The target was a sarcosine oxidase subunit gamma family protein from Sphingobium sp.

Target sequence: MADNCTLSPLGWRGLWDVTLASGPWRDADEAVLRQPADGRLVFAAAPHRRLVIARRDAPGPALDDLPARLVDVSDNWRVLEITGSGGRELLARGVEIDISPSALPIGGVCQTICAGVPVIVHALDDATIELFITASYAPWLAKWLAASLWVMTGRAG

Starting binder sequence: MTREEAREEIEEIPEEFEDMVDNFAEALEDNSSDDPEEVSFSAKTVGKSGKKMEKLMELLDELDS

All structures were predicted, and each outcome came from comparing computed interfaces rather than from measurement.

The first trial, N31G/A43G, altered binder loop residue Asn31, which hydrogen-bonded to the target's Trp12 backbone, and Ala43 in helix 2, which met target Asp3, Cys5, Leu149 and Thr153. The prediction was that the pair might render the binder far less potent than the incumbent, initially the starting design. No reliable pose emerged. Two glycines may have loosened the chain, but their effects were not separated.

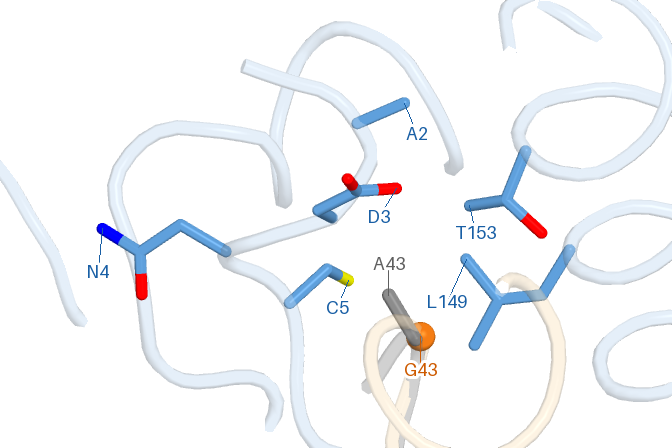
A43G beside target Asp3, Cys5, Leu149 and Thr153, with the old side chain gray, the new orange and target residues blue. The close-ups each come from a single predicted structure, whose polar contacts are dashed; the text counts only contacts that most of the models share.

I10M/A43G combined the same glycine with replacement of Ile10, which lay in helix 1 against target Trp140, Lys143 and Trp144. After these substitutions, the binder was predicted to bind more loosely. Met10 kept those partners and added Ala147. Gly43 retained only its backbone hydrogen bond to target Cys5, while binder Lys44 gained one to Asp3. Lost packing might have contributed, though neither substitution was isolated.

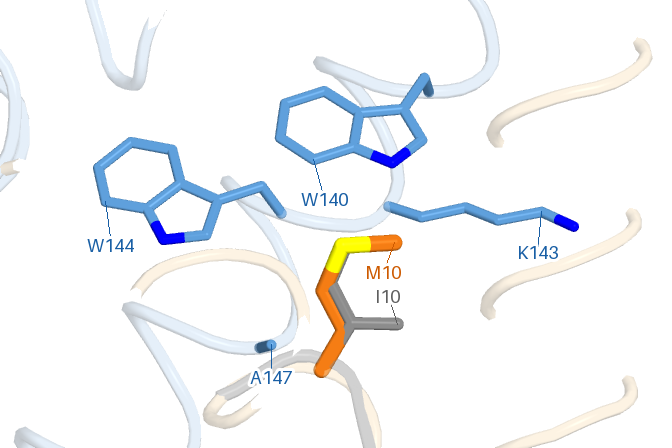
I10M among target Trp140, Lys143, Trp144 and Ala147.

F41W enlarged a loop residue that paired its backbone with target Leu7 and nestled against Leu7, Ala146 and Leu149. The change hurt predicted binding. Trp41 preserved these contacts and added a hydrogen bond to the Ala146 backbone, but binder Ala43 lost Leu149. The larger ring may have crowded a site better suited to phenylalanine.

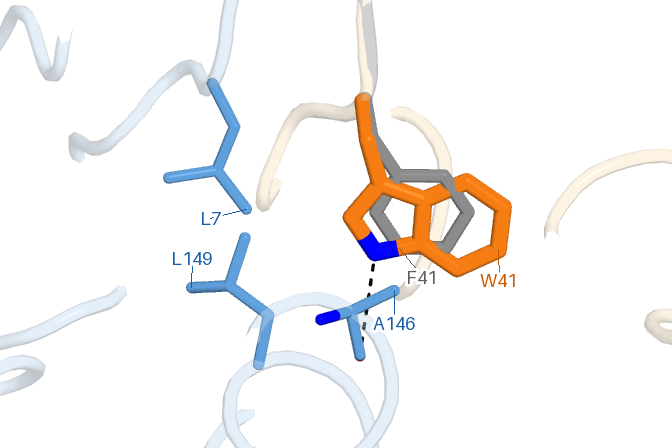
F41W with target Leu7, Ala146 and Leu149.

L28F/V39A changed Leu28, seated in helix 1 among target Pro9, Arg78, Leu80 and Ala138, and loop residue Val39, which also touched Pro9. It left a much weaker predicted binder that could not be placed with confidence. Phenylalanine may have overfilled the pocket, or alanine may have covered Pro9 too thinly.

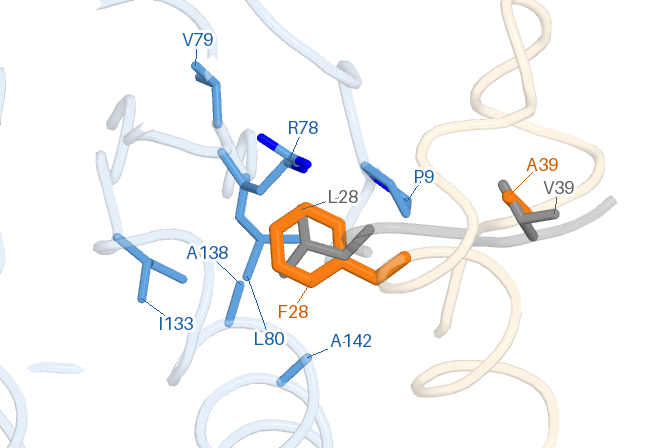
L28F and V39A near target Pro9, Arg78, Leu80 and Ala138.

In R3V/A6E/I13A/E54Y, Arg3 of helix 1 had bonded to the target's Gly116 backbone, Ala6 had met Trp140 and Trp144, and Ile13 had met Ala147. Binder Glu54, in helix 2, had no steady partner. Of the two designs, the better predicted binder was the incumbent, by far. The variant's pose was uncertain. A charge beside the tryptophans was one possible cause among several.

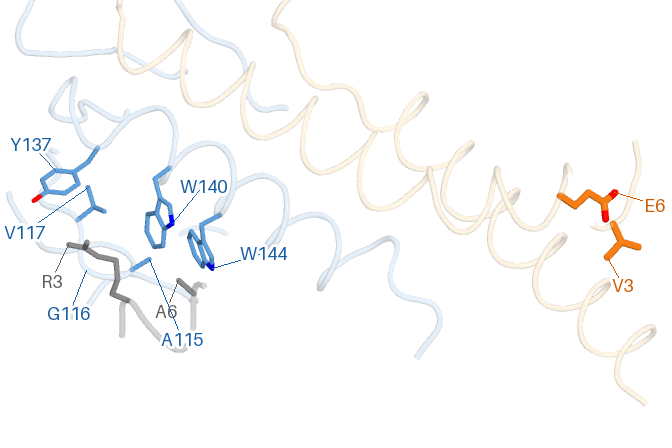
R3V and A6E, laid onto the earlier design's pose, near target Gly116, Trp140 and Trp144.

R3K/E12L/V21I/L28G revisited Arg3 and Leu28, and also replaced Glu12, salt-bridged to target Arg155, and Val21, which rested on target Lys143 and Ala146. Modelling suggested that these helix 1 substitutions might make the binder far less potent, and gave no trustworthy pose. Emptying the Leu28 pocket was a plausible, unproven explanation.

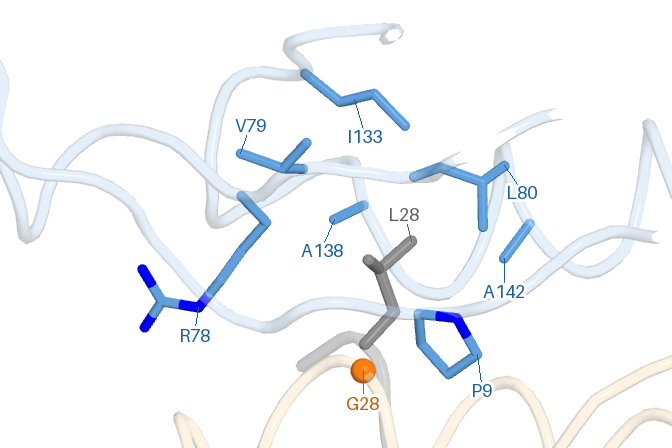
L28G amid target Pro9, Arg78, Leu80 and Ala138.

S49L replaced a helix 2 serine that had no steady target contact. With it, the binder was expected to bind tighter, and the variant became the incumbent. Leu49 lay against target Trp150, probably helping by covering the indole with a nonpolar side chain. The gain came although binder Met1 lost target Trp144 and binder Arg3 lost Trp140 and its hydrogen bond to Gly116.

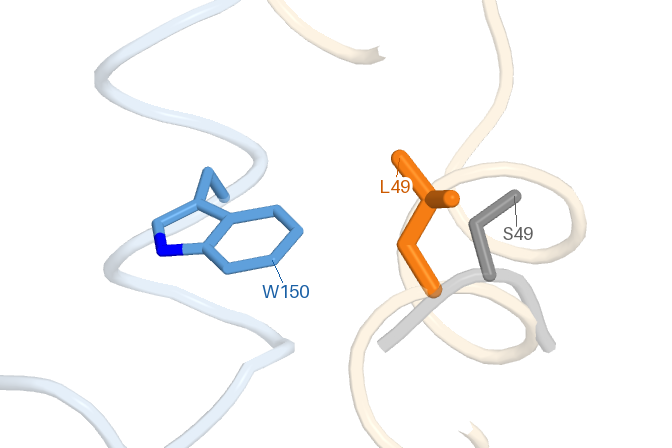
S49L beside target Trp150.

D34N/F41D altered loop residue Asp34, which had no regular partner, and Phe41, still against target Leu7, Ala146 and Leu149. The change severely hurt predicted binding, leaving no dependable pose. A carboxylate in that hydrophobic site seemed the likelier cause, since burying an unpaired charge is costly.

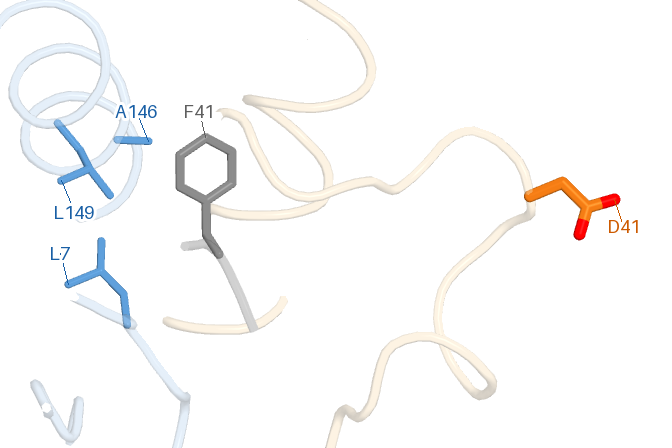
F41D, laid onto the earlier design's pose, with target Leu7, Ala146 and Leu149.

F17D/E54Q replaced Phe17, the helix 1 ring touching target Trp150, and Glu54, which lacked a stable contact. It left the binder much weaker in prediction, with its placement unresolved. Aspartate could not supply aromatic packing, which probably mattered more than the substitution at position 54.

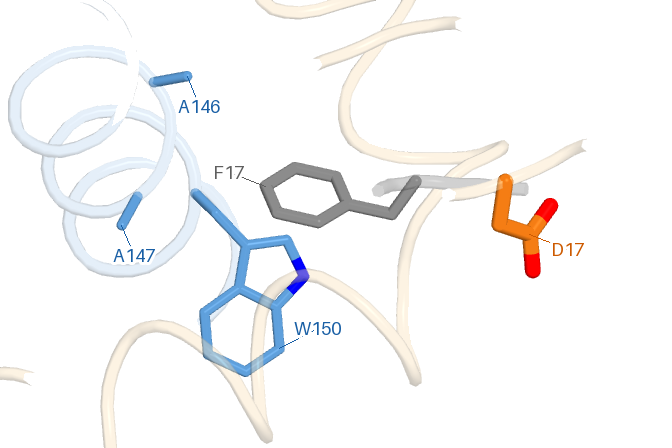
F17D near target Ala146, Ala147 and Trp150.

F17W/E29P/V39I/E54F returned to Phe17, Val39 and Glu54 and also replaced Glu29, which touched target Pro139 and hydrogen-bonded to Arg78 through its backbone. Between variant and incumbent, the incumbent was by far the better computed binder. No credible pose was obtained. Proline may have distorted the end of helix 1, so tryptophan at position 17 could not be judged separately.

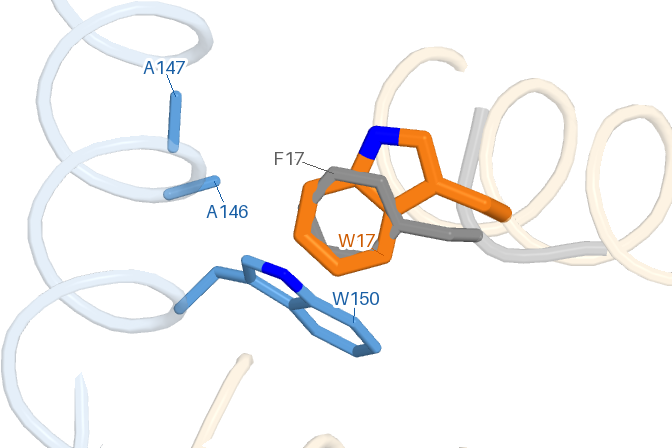
F17W near target Ala146, Ala147 and Trp150.

E38L/A43G replaced loop residue Glu38, which had no lasting target contact, and Ala43, the neighbour of target Asp3, Cys5, Leu149 and Thr153. The pair was predicted to make the binder more potent and was carried forward. Leu38 found no steady partner, Gly43 kept its Cys5 bond, and binder Leu28 and Lys44 gained contacts with target Leu80 and Asp3, respectively. Gly43 and the Lys44 bond had also appeared in the unfavorable I10M/A43G variant, so the contacts did not fully explain the gain.

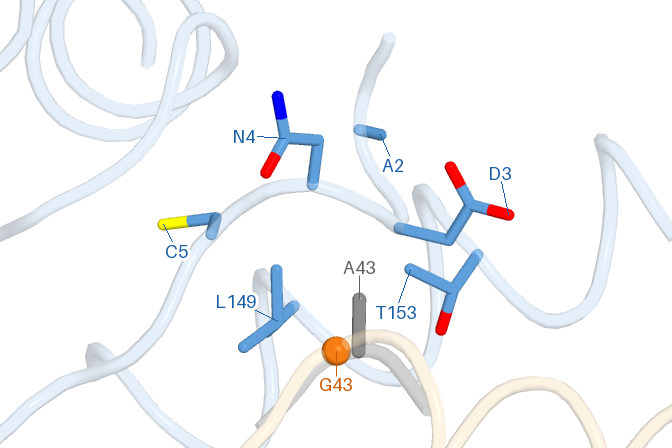
A43G beside target Asp3, Cys5, Leu149 and Thr153.

N31S/G50N changed Asn31, by then resting on target Arg78, and Gly50 in helix 2, which grazed target Trp150 and Gly154. Afterwards the binder was predicted to bind tighter, and both substitutions were retained. Asn50 leaned on Trp150 and hydrogen-bonded to its backbone and to Thr153. Ser31 made only slight contact, but binder Ser32 gained a hydrogen bond to Arg78. Either set of new polar contacts could have contributed.

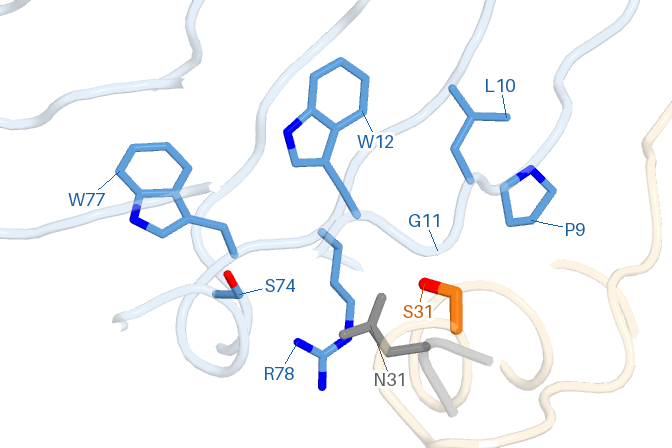
N31S near target Pro9, Leu10, Gly11 and Arg78.

E54V replaced a glutamate that only brushed target Gly154 and Gly157. The change was about neutral for predicted binding and was not adopted. Val54 had no steady contact, consistent with a peripheral position. Binder Asn50 lost its bond to target Thr153 at no evident cost.

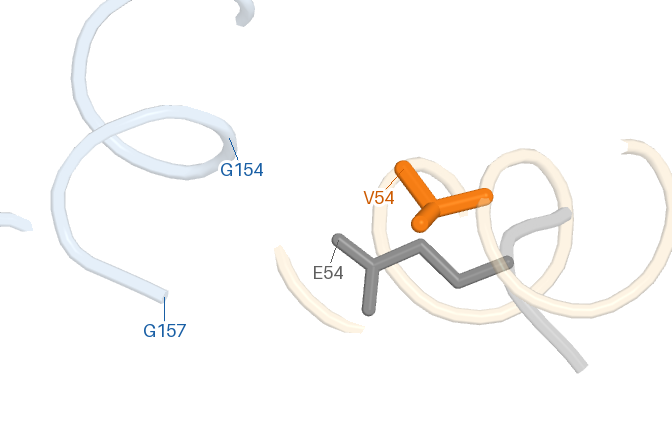
E54V near target Gly154 and Gly157.

E29D/L49F shortened Glu29, beside target Arg78 and Pro139, and enlarged Leu49, on target Trp150. It left a weaker predicted binder. Asp29 gained a salt bridge to Arg78, but Phe49 did not hold Trp150, and binder Phe41 and Lys44 lost their packing with Leu7 and bond to Asp3, respectively. These losses apparently outweighed the new ion pair.

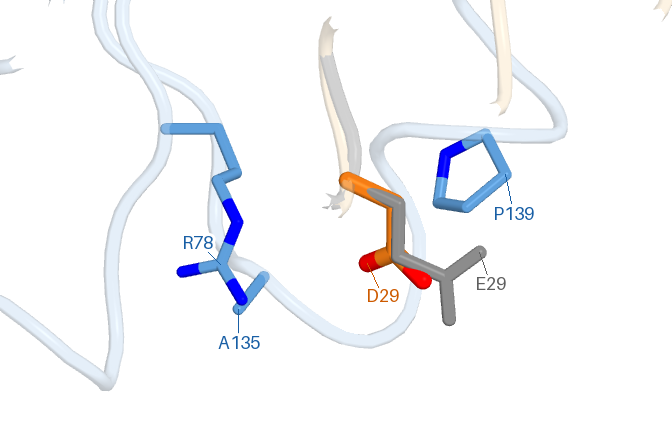
E29D with target Arg78 and Pro139.

F24P/G43K replaced Phe24, set in helix 1 among target Leu7, Pro9, Leu80 and Ala142, and Gly43, backbone-bonded to target Cys5. Of the two designs, the predictions strongly favored the incumbent. The variant had no well-defined pose. Proline probably removed hydrophobic packing and disrupted the helix, while lysine may have crowded the Cys5 contact.

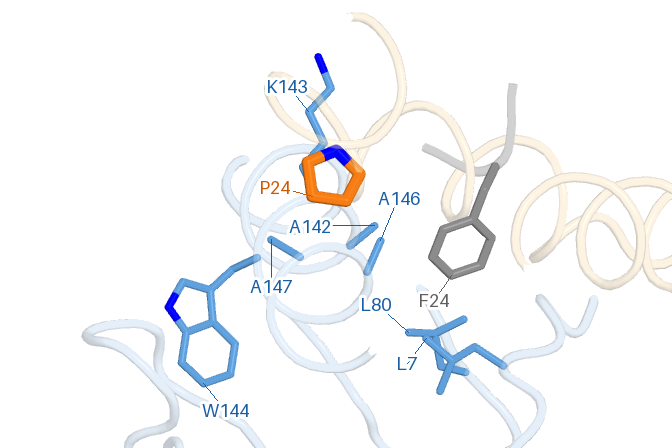
F24P, laid onto the earlier design's pose, near target Leu7, Leu80 and Ala142.

E54F tested an aromatic ring in place of the glutamate that skimmed target Gly154 and Gly157. It was predicted to leave the binder about equally potent, and the incumbent stayed. Like valine, phenylalanine found no consistent partner, suggesting that there was little here to bury.

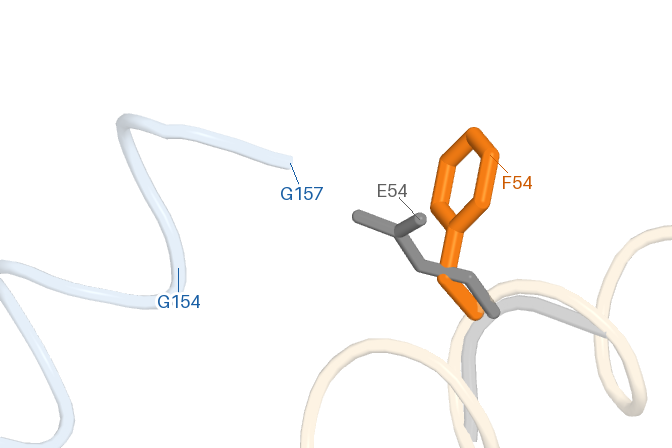
E54F near target Gly154 and Gly157.

D22T/A25G altered helix 1 residues Asp22, salt-bridged to target Lys143, and Ala25, which sat against target Pro139 and Lys143. After these substitutions, looser binding was expected. Thr22 had no steady contact, and Gly25 only grazed Pro139 and Ala142. Although binder Phe17 gained target Ala146 and Ala147, this seemingly did not offset the lost charge pairing and close fit.

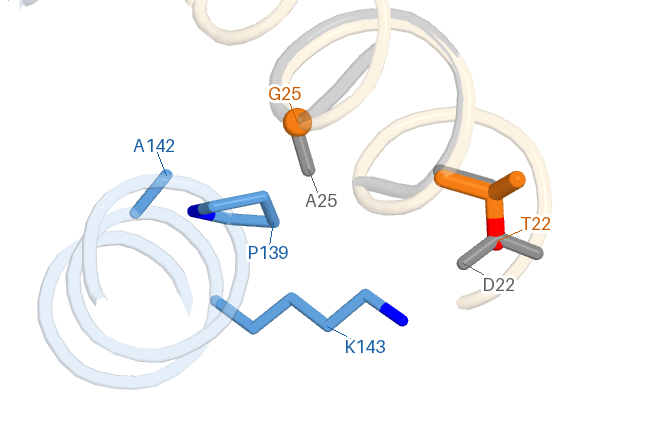
A25G and D22T near target Pro139, Ala142 and Lys143.

A27S/S32L/S42D/E54D replaced loop residue Ser32, hydrogen-bonded to target Arg13 and Arg78, along with marginal residues: Ala27 near target Pro9, Ser42 near Cys5, Thr6 and Leu149, and Glu54 near Gly154 and Gly157. The change helped predicted binding and gave a new incumbent. Leu32 kept the backbone bond to Arg13 and traded the Arg78 bond for packing against Gly11, Arg13 and Arg78, while the other new residues made little or no contact. Covering the arginines' aliphatic stems was a plausible reason, though S32L was not tested alone.

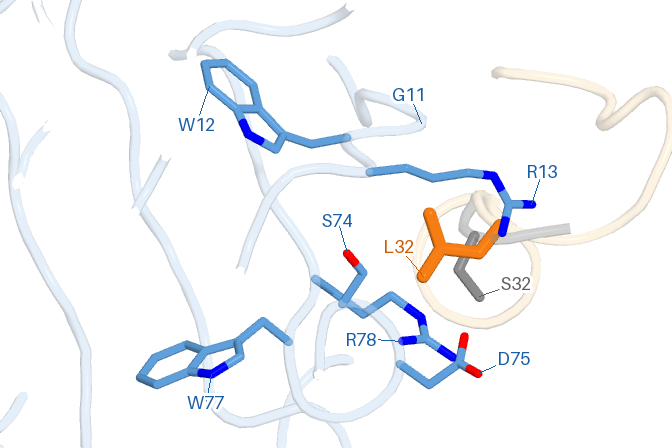
S32L with target Gly11, Arg13 and Arg78.

F17Y/N50S changed Phe17, against target Trp150, and Asn50, which touched Trp150 and Gly154 and bonded to the Trp150 backbone and Thr153. It left the binder weaker by prediction. Tyr17 kept Trp150 and added hydrogen bonds to the target backbone at Ala146 and Ala147, but Ser50 scarcely reached the surface. The shorter side chain may have cost more than the hydroxyl supplied, although tyrosine itself could have been unfavorable.

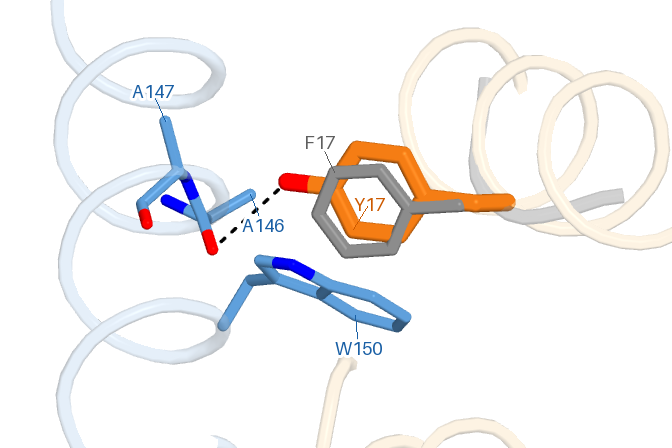
F17Y with target Ala146, Ala147 and Trp150.

The best design overall carried A27S/N31S/S32L/E38L/S42D/A43G/S49L/G50N/E54D. It was predicted to bind far better than the starting design, with a confidently modelled interface.

Final binder sequence: MTREEAREEIEEIPEEFEDMVDNFAESLEDSLSDDPELVSFDGKTVGKLNKKMDKLMELLDELDS

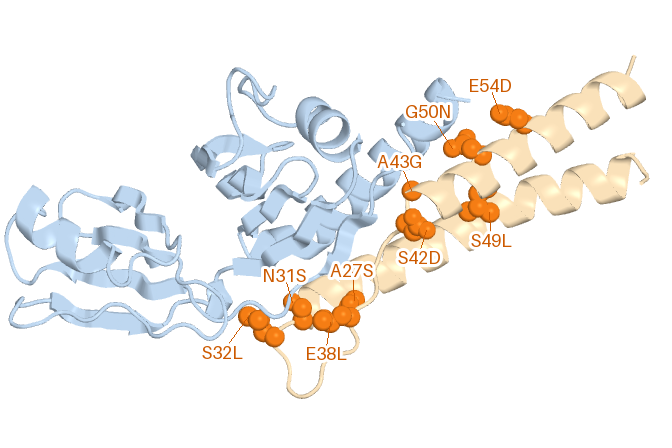
The final complex, with the target pale blue, the binder pale orange and side chains differing from the start as orange spheres.

The predictions favored well-fitted hydrophobic side chains at the centre of the interface: binder Phe24, Leu28 and Phe41 over the target surface formed by Leu7, Pro9, Leu80, Ala138, Ala142, Ala146 and Leu149. Target Trp150 was best surrounded by binder Phe17, Val46, Leu49 and Met53, with Asn50 providing a polar side chain long enough to bond there. Among these, only the benefit of Leu49 was shown in isolation.

Around this core, the favored design placed Val21, a small Ala25 and an acidic Asp22 against target Lys143, and a nonpolar Leu32 along target Arg13 and Arg78. Binder Phe41, Gly43 and Lys44 formed backbone bonds to target Leu7, Cys5 and Asp3. Position 54 tolerated varied side chains, and the binder's N-terminal residues no longer figured in the final interface.

The predictions disfavored tryptophan at position 41 and, on evidence from combined substitutions, charges at 17 or 41, prolines in helix 1, a much larger or smaller residue at 28, phenylalanine at 49 and lysine at 43. An added hydrogen bond or salt bridge did not ensure better predicted binding when packing was lost elsewhere.